Substitutions in a minibinder against a glyoxalase-like protein

The target is a glyoxalase-like domain-containing protein, and the sequence shown may cover just one domain of it. The binder is a helical minibinder of 65 residues.

Target sequence: MARLRDTVVDSAHPASPARYWAAALDGYAVAPYDEAELARLRGLGIAGPEDNPTVLPEPRDGGPRPWVQLVPEPKRVKNRVHLDLSAPDLATEVDRLTELGATLLVRYDGRVVLRDPEGDEFRVTSGA

Starting binder sequence: PSAAELLRLIGEQYPDPVERARERYRLYRRTGDYDVFLAARKQSRADGLSAEEFAAAIEEVRAEQ

Predicted structure:
Amino acid sequence: MARLRDTVVDSAHPASPARYWAAALDGYAVAPYDEAELARLRGLGIAGPEDNPTVLPEPRDGGPRPWVQLVPEPKRVKNRVHLDLSAPDLATEVDRLTELGATLLVRYDGRVVLRDPEGDEFRVTSGA
Amino acid sequence: PSAAELLRLIGEQYPDPVERARERYRLYRRTGDYDVFLAARKQSRADGLSAEEFAAAIEEVRAEQ
């Protein structure tokens, strides 16, 4: 029986949205690159962290794992799948996310639709 | 030239704050550098753009694809 394991977000430059999502999501970080990981990248012909084709904003406490993966195609249409976040204070969270690089698209009662810096849609819903 | 130098040149070359925001966002897209996006937002706010005006400007760039 299959189990949902991780999610994957496509990007033309994974290091950038990985940094955004690590800052946006509570308890997430991109792990520091140690010498073993840098050597692994060099062995694959990857110059450094900014060129890593697959980056993880990693949860501290075992939450969902949203990998960011390199694709060559630019986004041209609305995403058919998106992240849905919750926040206890929607107005405060929208202010915080826009300072990190989100842009507000639409307000509804109890939720908002935003885009990340690359233009990928996501939602924030009021609640804990 | 560095991304920081290009951001300064955009501020000098484009007198219209909305056009500056578009050019800064185009620089972000060319570089893939999150720090360039953060600078674009900060500089456009200093130029007097609201969050809505900045969002509208970069949506116009996104629609050009």
């Amino acid at each position: 029986m299959a189990r949902l394991r991780d999610t994957v977000v496509d990007s033309a430059h994974p290091a950038s949205p990985a940094r955004y999502w690590a800052a946006a999501l509570d308890g997430y970080a991109v792990a520091p690159y140690d010498e073993a990981e840098l050597a692994r990248l060099r062995g694959l012909g990857i110059a450094g962290p900014e060129d890593n084709p697959t980056v993880l904003p990693e949860p501290r406490d075992g939450g969902p794992r949203p990998w960011v993966q390199l694709v060559p195609e630019p986004k041209r249409v609305k995403n058919r799948v998106h992240l849905d976040l919750s926040a206890p204070d929607l107005a405060t969270e929208v202010d915080r996310l826009t300072e990190l690089g989100a842009t507000l698209l639409v307000r509804y009662d109890g939720r908002v639709v935003l885009r990340d810096p690359e233009g990928d849609e996501f939602r924030v819903t009021s609640g804990a | 030239p560095s991304a920081a130098e290009l951001l300064r040149l955009i501020g000098e070359q484009y007198p219209d704050p909305v056009e500056r925001a578009r050019e800064r966002y185009r620089l972000y897209r060319r570089t893939g550098d999150y720090d360039v996006f953060l600078a674009a937002r900060k500089q456009s706010r200093a130029d007097g753009l609201s969050a809505e005006e900045f969002a509208a400007a970069i949506e116009e760039v996104r629609a050009e694809q």

The site on the target spans helical residues (Ser16, Arg19, Tyr20 and Thr98 to Leu100), strand residues (Thr103, Leu105 and Arg115) and loops bearing His13 and Pro117. The starting binder meets it with its second, third and fourth helices. All structures and effects on binding are computed, and none has been tested experimentally.

Each trial makes two substitutions in the reference, the best design so far, beginning with the starting binder. Substituted residues always belong to the binder, and their contact partners to the target.

Trial 1. E59D/R62K alters helix 4, where Glu59 forms a salt bridge with target Arg115, and Arg62 packs against Arg115 and Gly119 while hydrogen bonding to the backbone of Asp116 and Pro117. The pair is computed to be strongly unfavorable, and no reliable pose emerges. Both charges are preserved, so the shorter reach of aspartate or the loss of arginine's guanidinium group may be responsible.

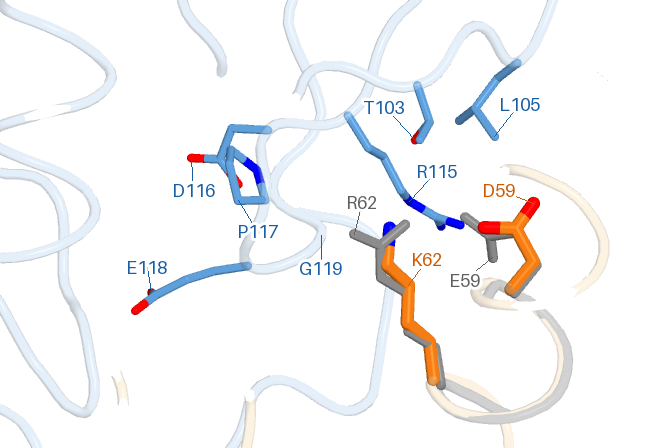
E59D/R62K laid onto the reference pose near target Arg115, Asp116 and Pro117, with old side chains gray, new ones orange and target residues blue. Each close-up shows one of several predicted models, with close polar atoms joined by dashes; some don't hold up in repeat predictions, and the text doesn't count them.

Trial 2. G32T/A55M replaces a loop glycine that grazes target His13 and Ser16, and a helix 4 alanine that rests on Thr103. The variant comes out far behind in the prediction, with its placement uncertain. Methionine may crowd Thr103, or the branched threonine may strain the loop.

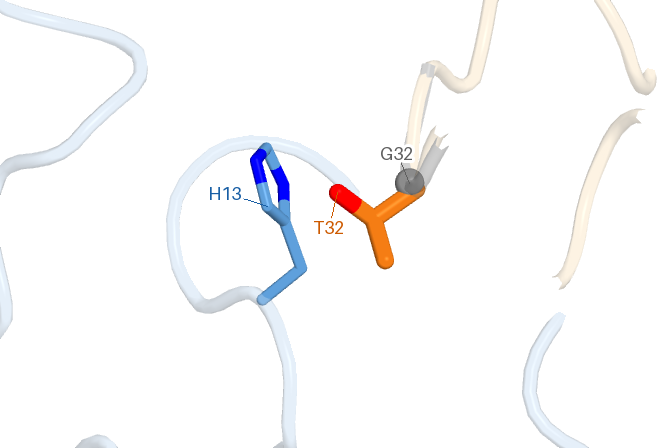
G32T on the reference pose, beside target His13.

Trial 3. Y25D/Y34V removes two tyrosines. Tyr25, in helix 2, hydrogen bonds to the backbone of target Pro117. Tyr34, in helix 3, lies against Ser16, Arg19, Tyr20 and Pro117 and bonds to the Leu100 backbone. Predicted affinity is much lower, and the binder cannot be placed reliably. Both replacements are probably too short to reach the old partners.

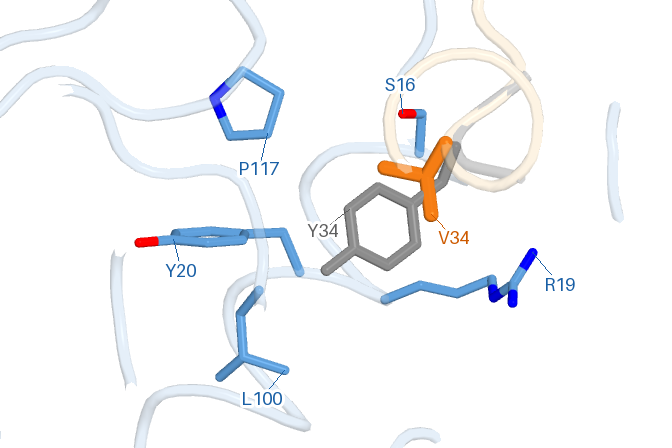
Y34V on the reference pose, among target Ser16, Arg19, Tyr20, Leu100 and Pro117.

Trial 4. D35I/F54K changes Asp35 in helix 3, which pairs with target Arg19, and Phe54 in helix 4, which packs against Thr103. The substitutions are predicted to destabilize the complex severely, leaving no dependable pose. Isoleucine cannot form the salt bridge and lysine puts charge in place of a nonpolar ring, so either could explain the result.

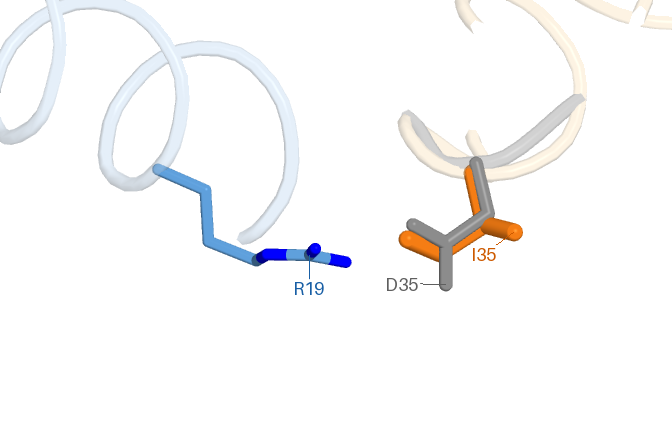
D35I on the reference pose, facing target Arg19.

Trial 5. G32K/F37V changes the loop glycine near target His13 and Ser16, and the helix 3 phenylalanine that covers Gly101 and Pro117. Predicted affinity is much higher, and the variant becomes the reference. Lys32 packs against His13 and its backbone bonds to Ser16, while Val37 keeps the Pro117 contact. Binder Arg41 gains a salt bridge to Glu99, against which both it and Arg45 now pack. The Tyr28 bond to Ser16 and the Tyr34 contact with Pro117 are lost. The smaller valine may let helix 3 settle closer to Glu99, although this trial cannot separate the two substitutions.

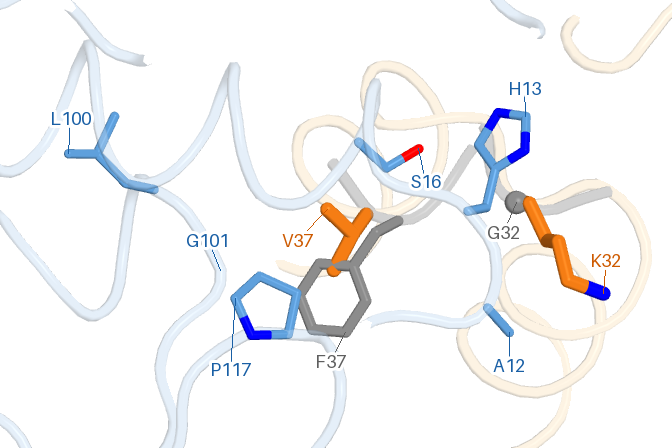
G32K/F37V with target His13, Ser16, Gly101 and Pro117.

Trial 6. V37W/R41Y puts aromatic rings on helix 3, replacing the valine on target Pro117 and the arginine paired with Glu99. The change is computed to be highly unfavorable, and the pose is unresolved. Tryptophan may be too bulky beside Pro117, and tyrosine cannot supply the charge that Glu99 attracts.

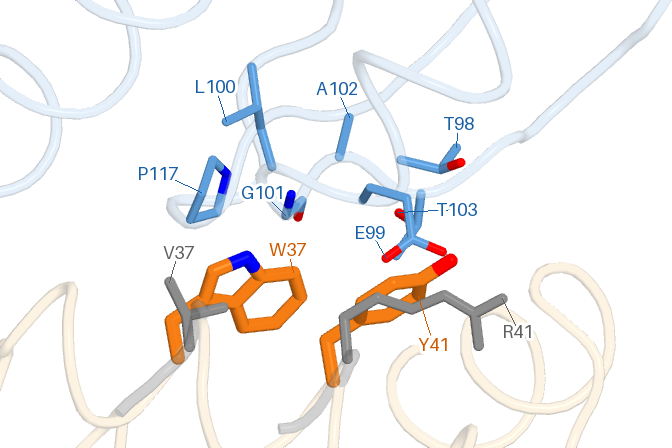
V37W/R41Y near target Glu99, Gly101 and Pro117.

Trial 7. Y34E/E59Q replaces the tyrosine lying against target Ser16, Arg19 and Tyr20, and the glutamate that contacts Leu105 and pairs with Arg115. The variant falls far behind in the prediction and has no trustworthy pose. Any attraction between Glu34 and Arg19 apparently fails to offset losing a ring and a salt bridge.

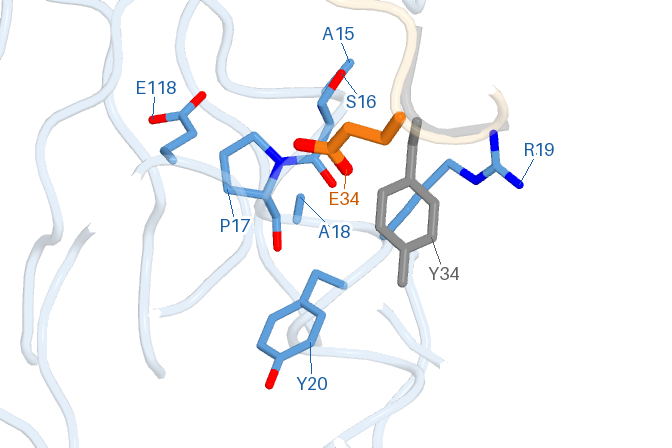
Y34E on the reference pose, near target Ser16, Arg19 and Tyr20.

Trial 8. Y28N/A51N introduces asparagine at Tyr28 in helix 2, which packs against target Pro117, and at Ala51 in helix 4, which only brushes Thr98. Predicted affinity is far lower, with no well-defined complex. Aromatic rings stack well against proline, so losing that surface is a plausible cause. Asparagine also supports helices less well than alanine.

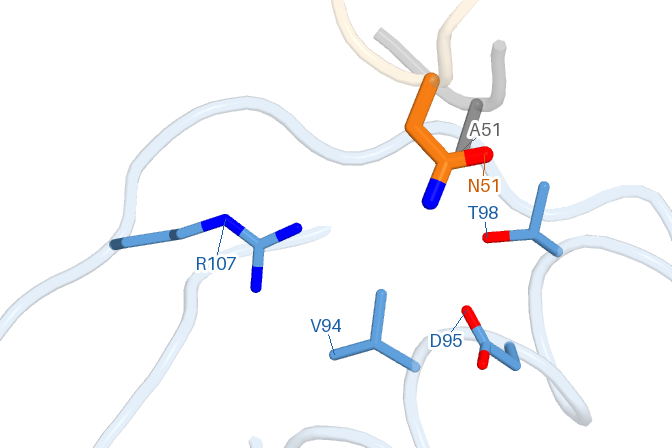
A51N on the reference pose, near target Asp95 and Thr98.

Trial 9. A55E/R62Q changes the alanine on target Thr103 and the arginine that here bonds to Thr103 as well as the Asp116 and Pro117 backbone. The pair is predicted to destabilize the complex greatly, and the binder's position becomes uncertain. Glutamine removes a like charge next to Arg115 but probably cannot replace arginine's hydrogen bonds. Glutamate may also fit poorly against Thr103.

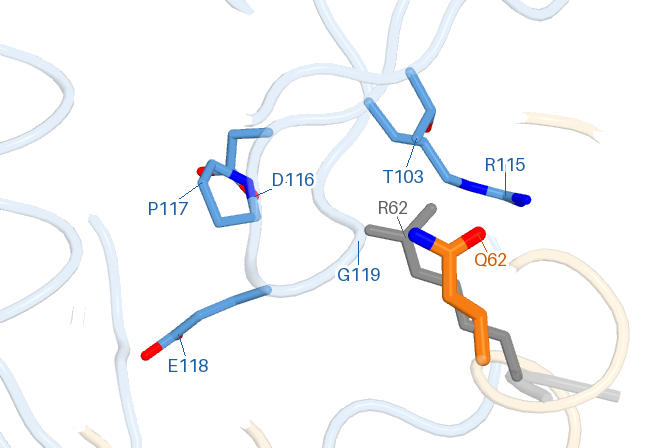
R62Q on the reference pose, with target Thr103, Arg115, Asp116 and Pro117.

Trial 10. K32G/V37K removes the loop lysine that contacts target His13 and Ser16, and places a lysine where valine meets Pro117. The combination is computed to be very unfavorable and yields no credible pose. Glycine at 32 was compatible with the starting complex, so the likelier cause is a charged side chain against the nonpolar proline ring.

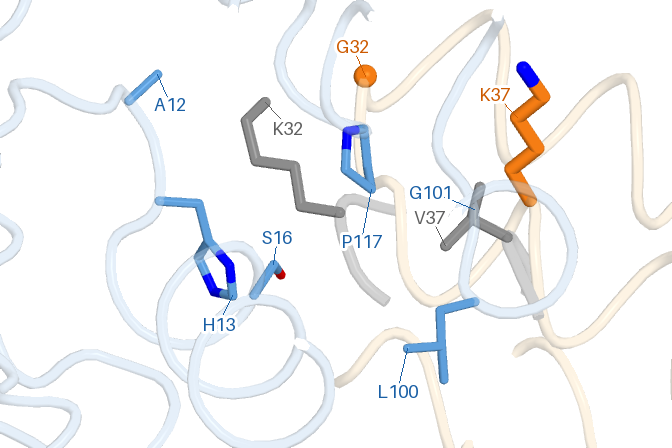
K32G/V37K with target His13, Ser16 and Pro117.

Trial 11. K32G/I58V again removes the lysine at target His13 and Ser16, and shortens the helix 4 isoleucine that packs against Thr103. This variant comes out ahead in the prediction and is carried forward as the reference. Gly32 makes only glancing contact, Val58 still meets Thr103, and binder Tyr28 regains its hydrogen bond to Ser16, which may account for the gain. Lys32 thus appears dispensable, pointing to F37V as the useful change in trial 5 and V37K as the harmful one in trial 10.

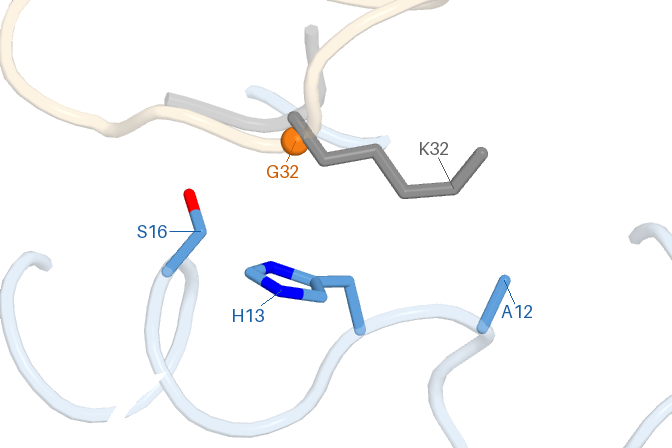
K32G beside target Ala12, His13 and Ser16.

Trial 12. Y34H/V37I alters helix 3, where Tyr34 lies against target Ser16, Arg19 and Tyr20 and bonds to the Leu100 backbone, and Val37 touches Pro117. The pair is predicted to stabilize the complex, and both substitutions enter the reference. His34 keeps the packing but trades the Leu100 bond for hydrogen bonds to the side chain and backbone of Ser16. Ile37 stays on Pro117, and binder Tyr28 adds contact with Glu118. The compact polar ring may suit Ser16 better, and isoleucine may fill the space by Pro117 more fully, but their contributions are not separated.

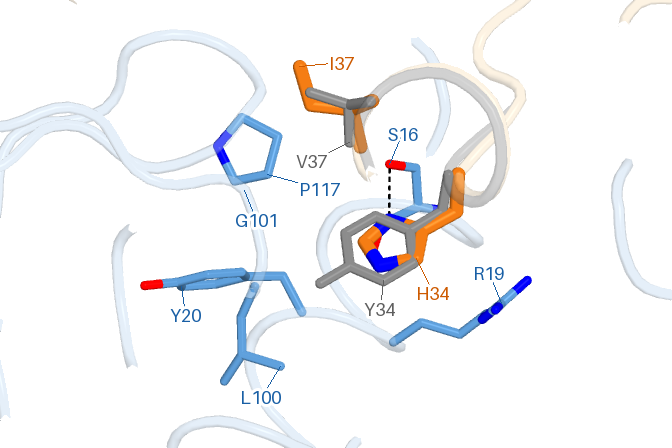
Y34H/V37I with target Ser16, Arg19, Tyr20, Leu100 and Pro117.

Trial 13. Y28W/R41G replaces the tyrosine that bonds to target Ser16 and packs against Pro117 and Glu118, along with the arginine paired with Glu99. Predicted affinity is much lower, and no pose is reliable. Tryptophan is bulkier and lacks the hydroxyl, while glycine removes the salt bridge and may loosen helix 3.

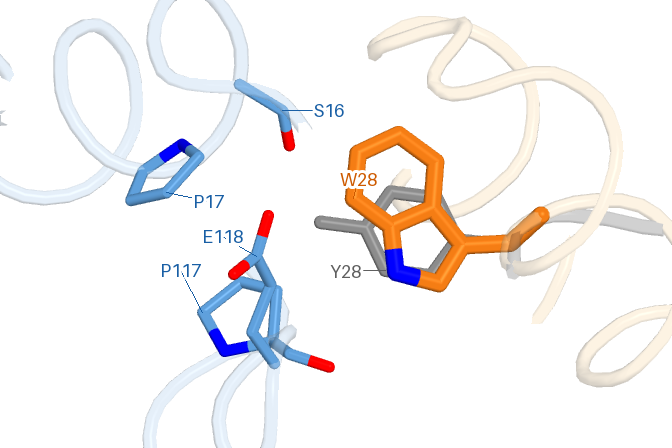
Y28W on the reference pose, near target Ser16, Pro117 and Glu118.

Trial 14. Y28F/H34Y changes the two binder residues that hydrogen bond to target Ser16. The variant comes out far behind in the prediction, although a pose is still obtained. Phe28 packs against Pro117 and Glu118, and Tyr34 resumes its earlier packing and its bond to the Leu100 backbone. Neither bonds to Ser16. With much of the packing intact, the loss of these polar contacts is the likely cause.

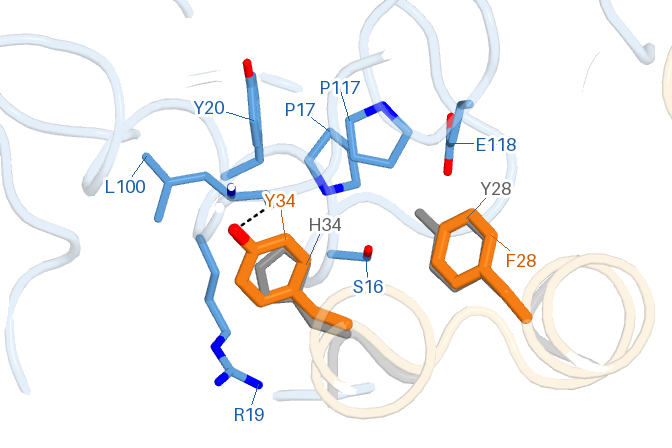
Y28F/H34Y with target Ser16, Leu100, Pro117 and Glu118.

Trial 15. R45Q/E59Q neutralizes Arg45 in helix 3, which pairs with target Glu99, and Glu59 in helix 4, which pairs with Arg115. The result is computed to be strongly unfavorable, and the binder has no settled placement. Glutamine can hydrogen bond but cannot form either salt bridge, suggesting that at least one of these charges matters.

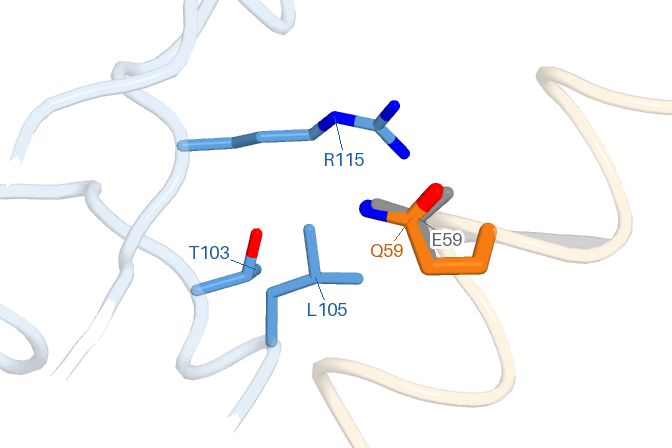
E59Q on the reference pose, near target Thr103, Leu105 and Arg115.

Trial 16. Q43E/A55F changes a helix 3 glutamine with no consistent target contact and the alanine on target Thr103. The pair is predicted to destabilize the complex substantially, and the pose is undetermined. Phe55 is the likelier cause, because it adds bulk directly at the interface. Methionine and glutamate at 55 also accompanied large predicted losses, though never alone.

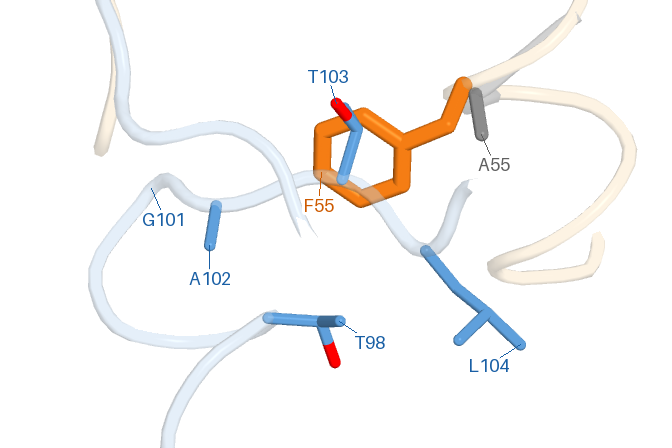
A55F on the reference pose, near target Thr98, Thr103 and Leu104.

Trial 17. Y28F/I37F removes the hydroxyl that bonds to target Ser16 and returns phenylalanine to the position where isoleucine meets Pro117. Predicted affinity is far lower, without a convincing pose. Phe28 still allowed a pose in trial 14, so the larger ring at 37 may add to the cost, consistent with trial 5.

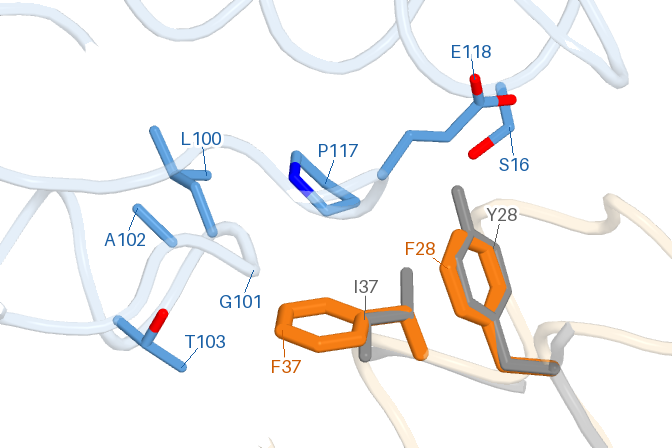
Y28F/I37F on the reference pose, with target Ser16, Gly101 and Pro117.

Trial 18. G32L/H34Q replaces the glycine near target His13 and the histidine that bonds to Ser16 and packs against Arg19 and Tyr20. The variant finishes far behind in the prediction and cannot be positioned with confidence. Glutamine is polar but lacks a rigid ring for packing. Leucine may also disturb the loop, although lysine was accommodated there.

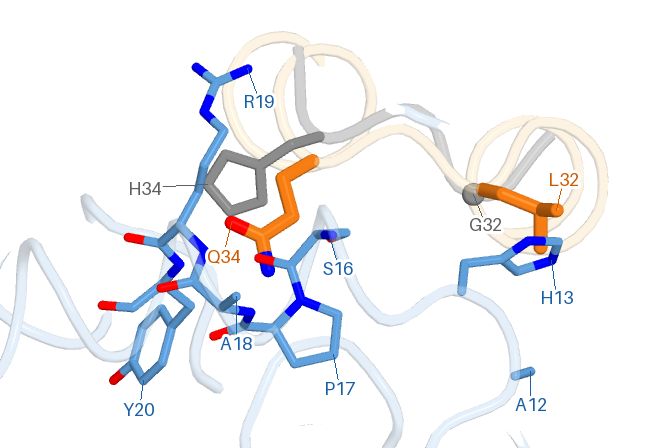
G32L/H34Q on the reference pose, near target His13, Ser16, Arg19 and Tyr20.

Trial 19. D35S/R62L removes the aspartate paired with target Arg19 and the arginine that bonds to Thr103 and the Asp116 and Pro117 backbone. The change is computed to be highly unfavorable. The binder adopts a different pose, with Ser35 against target Gly45 and Leu62 against target Glu73. Losing polar anchors on two helices probably leaves too little to hold the original arrangement.

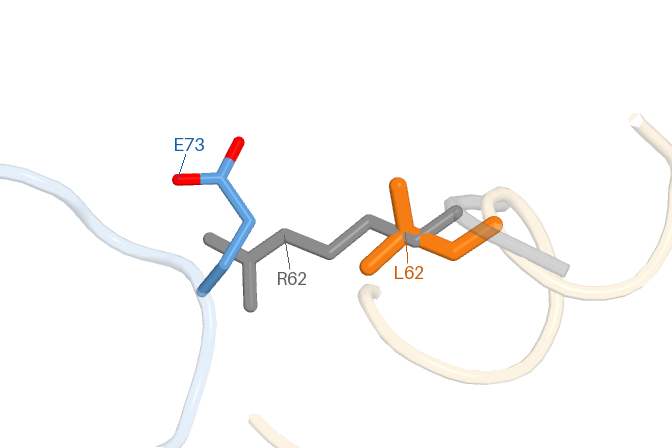
R62L near target Glu73, with the old binder laid onto the new pose.

The best design overall is that of trial 12, which differs from the start by Y34H/F37I/I58V. Its predicted affinity is much higher than the starting binder's, and its interface is modeled with confidence.

Final binder sequence: PSAAELLRLIGEQYPDPVERARERYRLYRRTGDHDVILAARKQSRADGLSAEEFAAAVEEVRAEQ

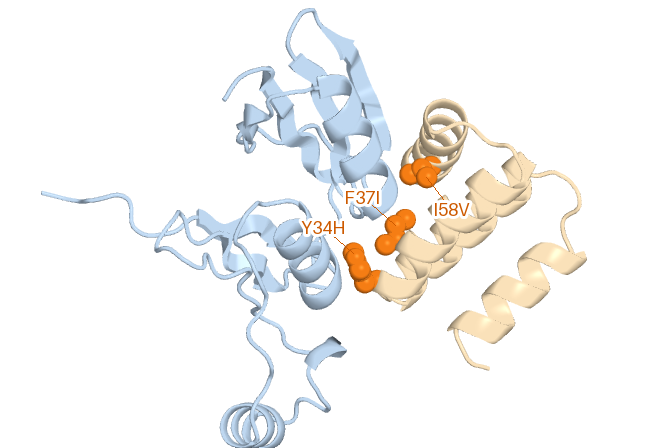
The final complex, with the target pale blue, the binder pale orange and side chains that differ from the start as orange spheres.

Because substitutions came in pairs, preferences at single positions remain inferences. Around target Ser16 and Pro117, the predictions favor rings that also hydrogen bond: binder Tyr28 and His34 to Ser16, and Tyr25 to the Pro117 backbone. At position 37 they favor a medium-sized, branched, nonpolar residue, isoleucine or valine, over an aromatic or charged one. Glycine suffices at 32.

Against target Thr103, the favored binder surface is nonpolar, formed by Phe54, a small Ala55 and Val58, while Leu38 covers target Leu100. Complementary charges surround this packing: binder Asp35 pairs with Arg19, Arg41 and Arg45 with Glu99, Glu52 with Arg107, and Glu59 with Arg115. Leu38 and Glu52 were never varied. Arginine is favored at 62 despite the nearby target Arg115, probably for its hydrogen bonds to Thr103 and the Asp116 and Pro117 backbone.

The predictions argue against enlarging position 55, placing bulk or charge at 37, giving up the hydrogen bonds to target Ser16, and shortening or neutralizing the binder's charged anchors.